Designing a minibinder for a hydrogenase maturation protease

The target, a hydrogenase maturation protease from Methanomicrobiales: MADKKTRIIACGNPLMGNDGVGPAVLDCLLADHPDLDAVEGGLGGLGLLPLIEDYDRVIIIDAMTGYGRKGDVRIFREPPDSRFFPMSLHDIGVVEALAVAKEIGYTTEVIIIAVEGGVIDTFGDTLDPEVRAVVPRVCRMVLEEWEKG

The starting binder, 92 residues long: MKKLSKEEVFYVRSILDIYLDILYLYYKGKDYSKAEKRMNEYKEELKDNPAILKIIDEIMEDAAKEFKENPSLNTLAKIARELRDDYKELIN

Folding the sequences together gives this model.
């Protein structure tokens, strides 16, 4: 069985509190695995399109809001309809960007690992303790998903 | 040779990402005023680096021209690729 070409994409605004969880997980991943195909996804939105182009599979790390307790982690193995997918804090979220990707013919398999950030309305480059505490576990979860490909 | 701070790099990336989203919202006939406000806030954070702002404005102007010539989702995808390449050049 041939290995899938997989990329890890960490979305989020590192200057807006818990929305920085994706970037924090990326730093964690690259500290121990500097050769991993893991990149910043920025704010998400349509800027994701060139990042997923020509990949068989992508693992997206993103914050979610209002779906559980701060620090809760959830895996979406298929993008659900908008009712079940955590909305990004950006103008266009990951879900809408993926819908555009599908419409223009991309066939990339997408896995989303989302971390509950709670209410994210505070400027700052730090994570709340509950969110910071799950970063190592999320990092391991991403690696486990990457290895399945 | 100029060197952007980590914050400046994030603002540059964000401005270009948001502009792409504005083009999409415009294409879909949706309100882009919130996105425009956010982009302008990030441009204000770069006010002390007018050279980079000039380059960003030129990149955005080129993207708008390309999109106007052939408004489609495929053109937006092409522009997204070009903006990523432009971003990578700016931060090197």
């Amino acid at each position: 069985m041939a290995d899938k070409k997989t990329r890890i994409i960490a979305c989020g605004n590192p200057l807006m509190g818990n929305d920085g969880v994706g970037p924090a997980v990326l730093d964690c991943l690259l500290a121990d695995h500097p050769d991993l195909d893991a990149v910043e996804g920025g704010l998400g939105g349509l800027g994701l399109l060139p990042l997923i182009e020509d990949y068989d599979r992508v693992i997206i790390i993103d914050a979610m809001t209002g779906y559980g307790r701060k620090g809760d982690v959830r895996i979406f193995r298929e993008p659900p309809d908008s009712r079940f997918f955590p909305m990004s804090l950006h103008d266009i979220g990951v879900v809408e960007a993926l819908a555009v990707a599908k419409e223009i013919g991309y066939t990339t398999e997408v896995i989303i690992i989302a971390v509950e950030g709670g209410v994210i309305d505070t400027f700052g480059d730090t994570l709340d303790p509950e969110v910071r505490a799950v970063v190592p576990r999320v990092c391991r979860m991403v690696l486990e998903e990457w290895e399945k490909g | 040779m100029k060197k952007l701070s980590k914050e400046e790099v994030f603002y540059v990336r964000s401005i270009l990402d948001i502009y792409l989203d504005i083009l999409y919202l415009y294409y879909k006939g949706k309100d882009y005023s919130k996105a425009e406000k956010r982009m302008n806030e990030y441009k204000e954070e770069l006010k002390d680096n007018p050279a980079i702002l000039k380059i960003i404005d030129e990149i955005m102007e080129d993207a708008a021209k390309e999109f106007k010539e052939n408004p489609s989702l495929n053109t937006l995808a092409k522009i997204a690729r070009e903006l990523r390449d432009d971003y990578k050049e700016l931060i090197n």

The site combines target loops (around N13 to L15, G41 to G45, and D91 and I92) with helical stretches from L46 to E53 and E96 to I104. It offers greasy side chains, exposed backbone and several acidic groups, and the binder meets it mainly with helices 1 and 4. All structures and binding effects here come from computer models, not measurements. Each trial swaps binder residues in the baseline, the best design so far.

Trial 1. What happens when Y42F removes a hydroxyl from helix 2? Result: the swap is predicted to be neutral, and the baseline stays. The tyrosine hydrogen-bonds to target N13, whereas phenylalanine only grazes target N13 and L43. That bond seems to add little.

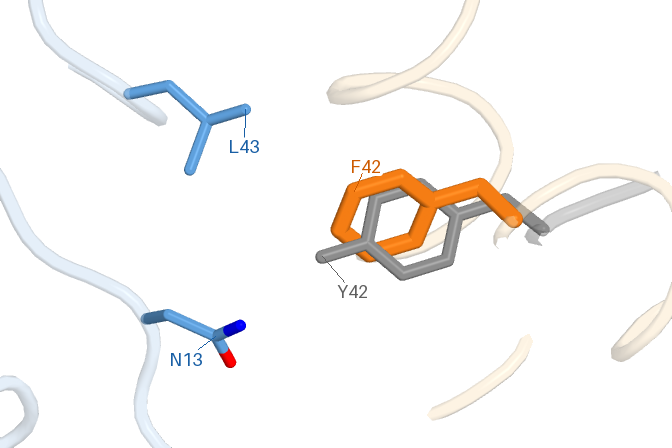
Y42F beside target N13 and L43, with the old side chain gray, the new one orange and target residues blue. Dashes in these pictures mark polar contacts in a single prediction; the text goes by what most predictions agree on, which may be fewer bonds.

Trial 2. How does R81K, in helix 4, compare? Result: it scores level with the baseline and is not kept. Lysine makes less close contact with target E53 but preserves the salt bridge to it and still rests against target P50. Either long, positive side chain appears adequate.

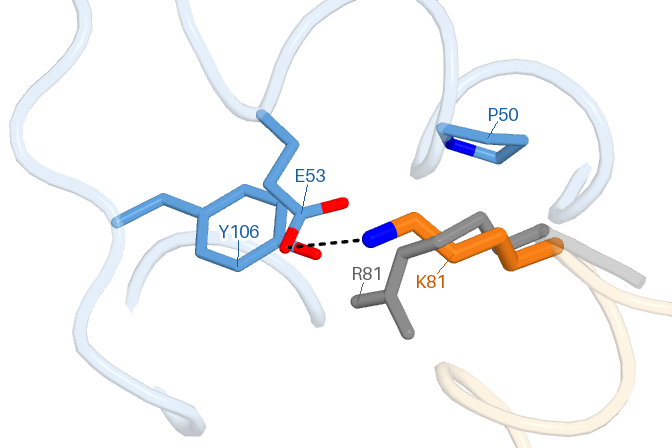
R81K with target P50, E53 and Y106.

Trial 3. What about Y24F in helix 1, with N74F and R84K in helix 4? Result: the set leaves predicted binding about unchanged and is not adopted. F24 gives up a hydrogen bond to target E96 but stays nestled among target L46, I92, E96 and V100. F74 turns a glancing contact with target I104 into a fuller one. K84 still lies against target P50 and L51, without the arginine's close approach to the like-charged target R7. Gains and losses could be cancelling.

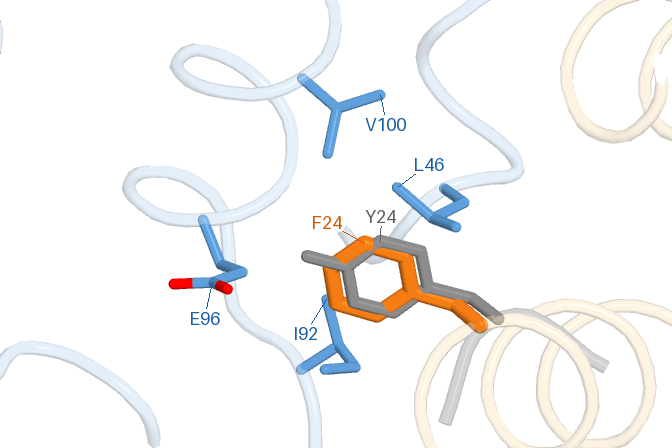
Y24F among target L46, I92, E96 and V100.

Trial 4. Does K30R, in a binder loop, make a difference? Result: it is predicted to boost binding and becomes the baseline. Both side chains form a salt bridge with target E96, so the contacts alone don't explain the gain. Arginine's broad, flat guanidinium group may pair with this carboxylate more readily.

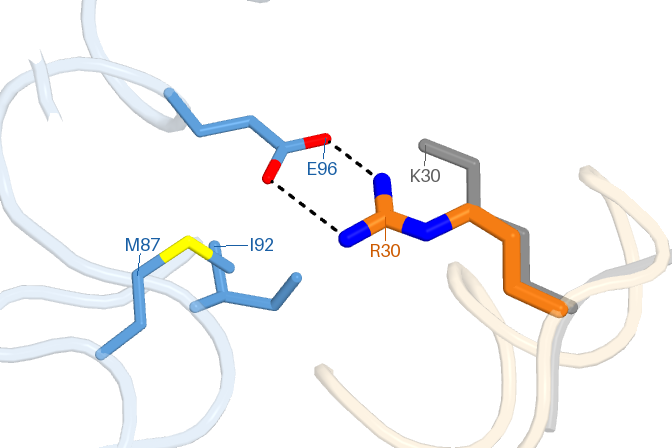
K30R near target M87, I92 and E96.

Trial 5. What does D17P do in helix 1? Result: the swap is predicted to be deleterious and is dropped. The aspartate brushes target G42, L43 and G47, while proline makes no lasting contact. Elsewhere, binder E7 reaches target L15 and binder R38 hydrogen-bonds to the backbone of target L89. Proline lacks the amide hydrogen a helix relies on, so it may distort the main binding helix.

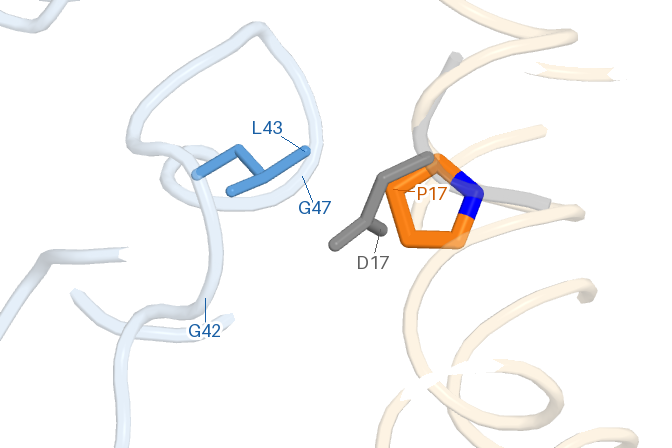
D17P beside target G42, L43 and G47.

Trial 6. How does L73H fare in helix 4? Result: it comes out behind in the prediction, so leucine stays. L73 leans against target E103 and I104, and histidine trades that packing for a hydrogen bond to E103. The bond probably cannot repay the lost nonpolar contact.

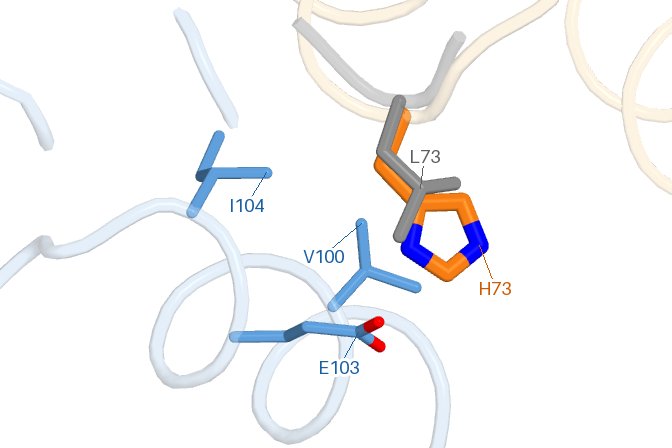
L73H with target V100, E103 and I104.

Trial 7. And Y24H, in helix 1? Result: this swap is predicted to impair binding and is set aside. Histidine retains the hydrogen bond to target E96 and the contacts with target L46 and I92, but no longer fits snugly against E96 or reaches V100. Since phenylalanine was tolerated in trial 3, albeit alongside other swaps, a large hydrophobic ring likely matters more than the hydrogen bond.

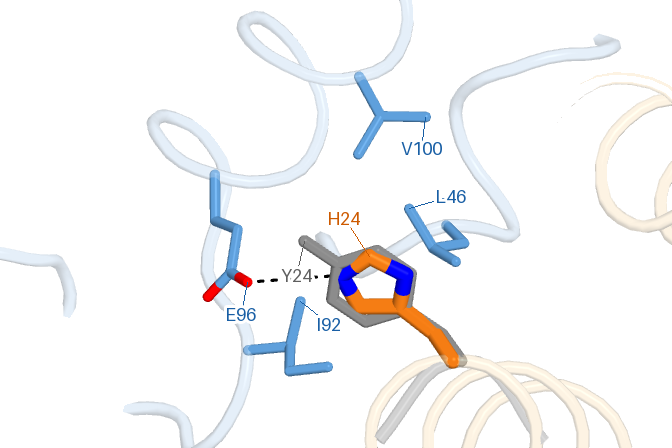
Y24H among target L46, I92, E96 and V100.

Trial 8. What comes of combining K2R near the N-terminus, L25M in helix 1 and R84Y in helix 4? Result: the trio is predicted to improve binding, and all three swaps enter the baseline. Position 2 stays clear of the target. M25 keeps leucine's contact with target I92 and extends to D91. Y84 covers target P50 and L51 as arginine did, now with an uncharged ring that plausibly suits this nonpolar patch. Nearby, binder R81 loses some packing against target E53 but gains a hydrogen bond to the P50 backbone and a salt bridge with target D54. No one swap can be given the credit.

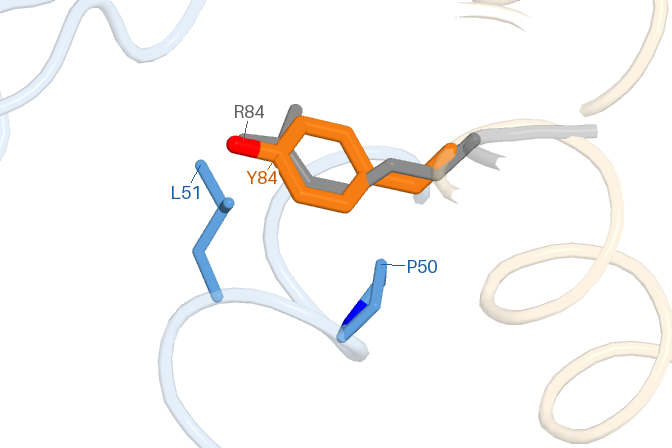
R84Y against target P50 and L51.

Trial 9. What if F10M, A35H and L73M change helices 1, 2 and 4 together? Result: the design scores below the baseline and is discarded. F10 spans target N13, P14, L15 and L43, whereas methionine holds only P14 and L15. H35 still touches target D91, but the hydrogen bond from its backbone is gone. M73 moves from target E103 and I104 to V100. Binder D17 gains packing and a hydrogen bond at target L43, apparently too little to offset the losses.

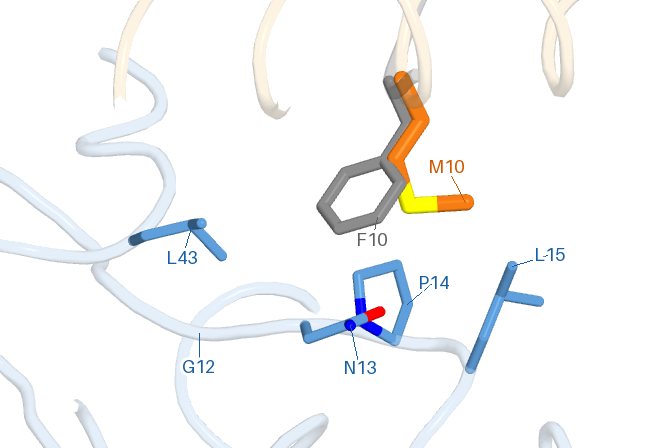
F10M beside target G12, N13, P14, L15 and L43.

Trial 10. What is the effect of E7N, early in helix 1? Result: it is predicted to be neutral, so the baseline stands. Glutamate has no persistent partner on the target, while asparagine settles against target L15. A polar amide probably gains little from touching a leucine.

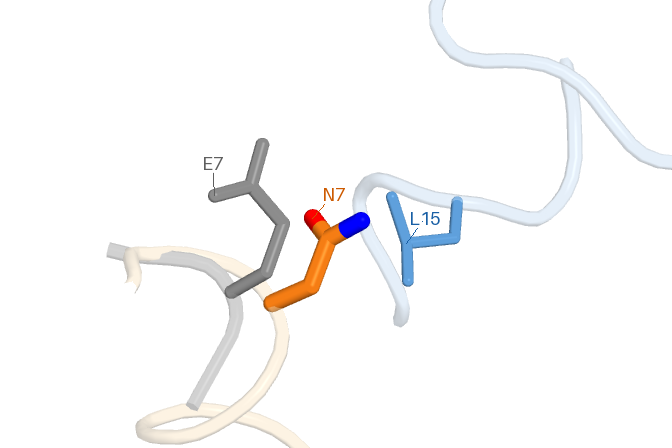
E7N next to target L15.

Trial 11. How about K6R and R13Q in helix 1, plus E89K in helix 4? Result: together they are predicted to diminish binding and are not kept. R13 hydrogen-bonds to the backbone of target E40, and the shorter glutamine merely rests on target G42. R6 only skims E40, and position 89 stays out of the interface. The missing backbone bond is a plausible cause.

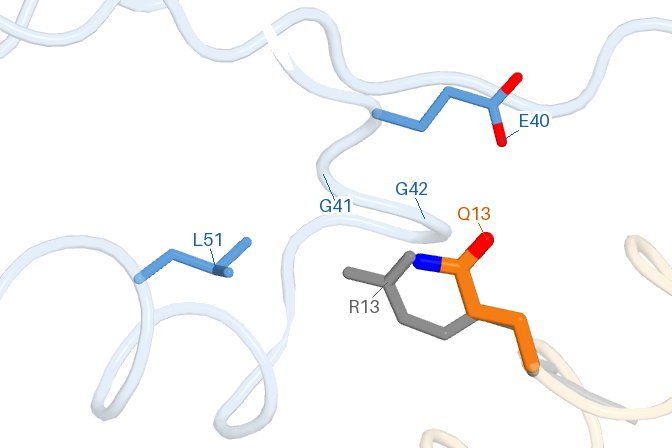
R13Q near target E40, G41, G42 and L51.

Trial 12. What if K6R and R13Q are joined instead by K28L, also in helix 1? Result: this version falls behind in the prediction too, and the baseline holds. Q13 again lacks the backbone bond and makes only faint contact with target E40, G41 and G42. R6 now forms a salt bridge with target D27, and L28 brushes target E96, where neither lysine had a steady contact. These additions do not appear to compensate.

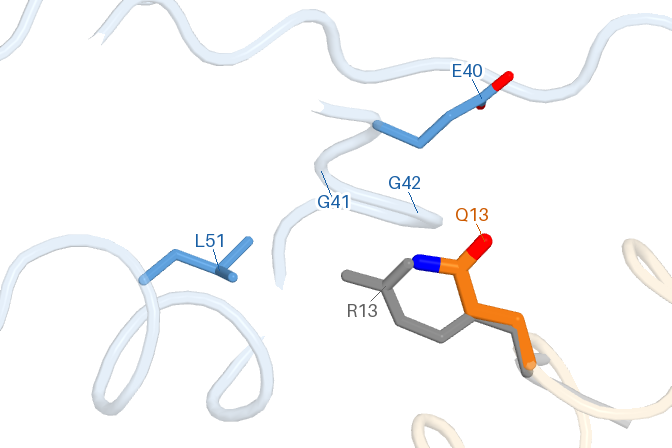
R13Q with target E40, G41, G42 and L51.

Trial 13. Where do R13L in helix 1, K34A in helix 2 and N74F in helix 4 lead? Result: the combination is predicted to be deleterious and is left behind. L13 sits against target G42, but its side chain cannot hydrogen-bond to target E40. Position 34 grazes target D91 either way, F74 again meets target I104, and binder D17 bonds to the backbone of target L43. Every design lacking R13 scores lower, which suggests the arginine matters, though it is never swapped alone.

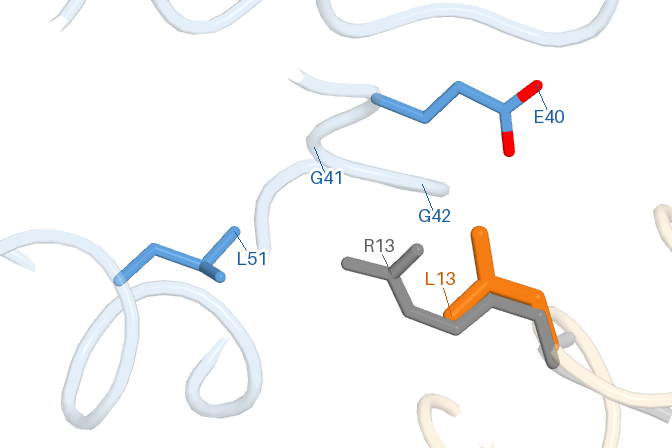
R13L near target E40, G41, G42 and L51.

Trial 14. What follows from S14M in helix 1, with L73F and Y84I in helix 4? Result: the set is predicted to impair binding severely and is rejected. M14 contacts target L43 as serine did, and binder D17 again bonds to that residue's backbone. F73 adds target V100 to leucine's partners, E103 and I104, while I84 keeps target P50 but loses L51. Lost coverage at 84 or crowding at 14 and 73 could contribute, but the contacts don't clearly explain so large a drop.

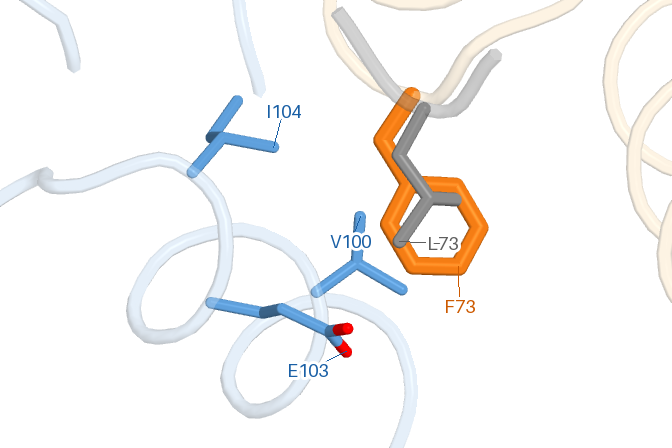
L73F with target V100, E103 and I104.

Trial 15. What do I18M, L20F and M25L, all in helix 1, do together? Result: the design scores far below the baseline, which is retained. M18 has only a weak touch on target L43, where isoleucine fitted closely. F20 reaches target L49 as well as L46. Restoring L25 keeps target I92 but gives up D91, and binder Y24 loses its packing against target E96. The reshaped helix face may fit less well, though the blame cannot be assigned to one swap.

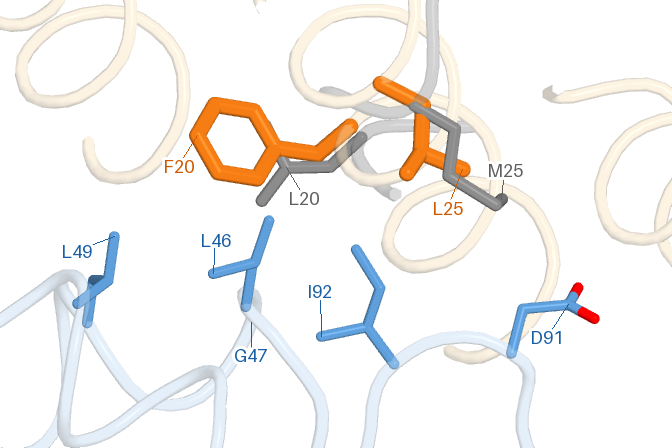
L20F and M25L among target L46, G47, L49, D91 and I92.

The best design overall comes from trial 8 and carries K2R, L25M, K30R and R84Y. It is predicted to bind much better than the start, and its interface is modelled with confidence.

The final sequence: MRKLSKEEVFYVRSILDIYLDILYMYYKGRDYSKAEKRMNEYKEELKDNPAILKIIDEIMEDAAKEFKENPSLNTLAKIARELYDDYKELIN

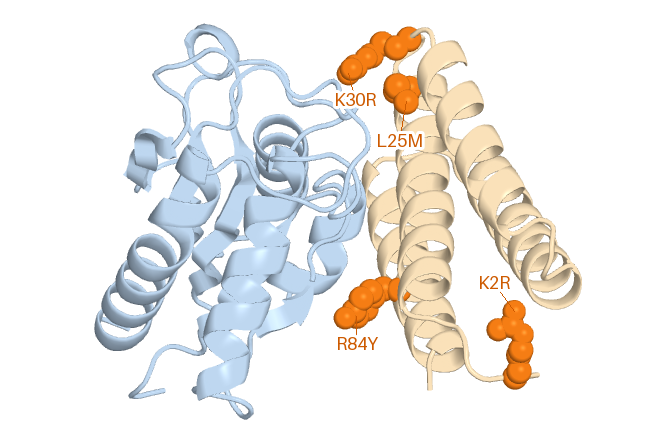
The final complex, with the target pale blue, the binder pale orange and side chains that differ from the start as orange spheres.

So what does this target want? The predictions favor a largely hydrophobic face on binder helix 1, with a big aromatic ring at 24 over target L46, I92 and V100. The best design also has F10 on the target loop around P14, S14 and I18 against target L43, L20 against L46, and M25 against D91 and I92, although these are only tested in groups. On helix 4, the predictions favor leucine at 73 against target E103 and I104, and the preferred combination puts tyrosine at 84 over target P50 and L51.

Around that core, they favor arginine at 30 for target E96, arginine or lysine at 81 for target E53, and probably arginine at 13 for the backbone of target E40. Binder D21 hydrogen-bonds to the backbone of target L46 but is never varied, while positions 7 and 42 each tolerate the swap tried. The models argue against proline at 17, histidine at 24 or 73, and assuming that a bulkier side chain or an extra contact will help.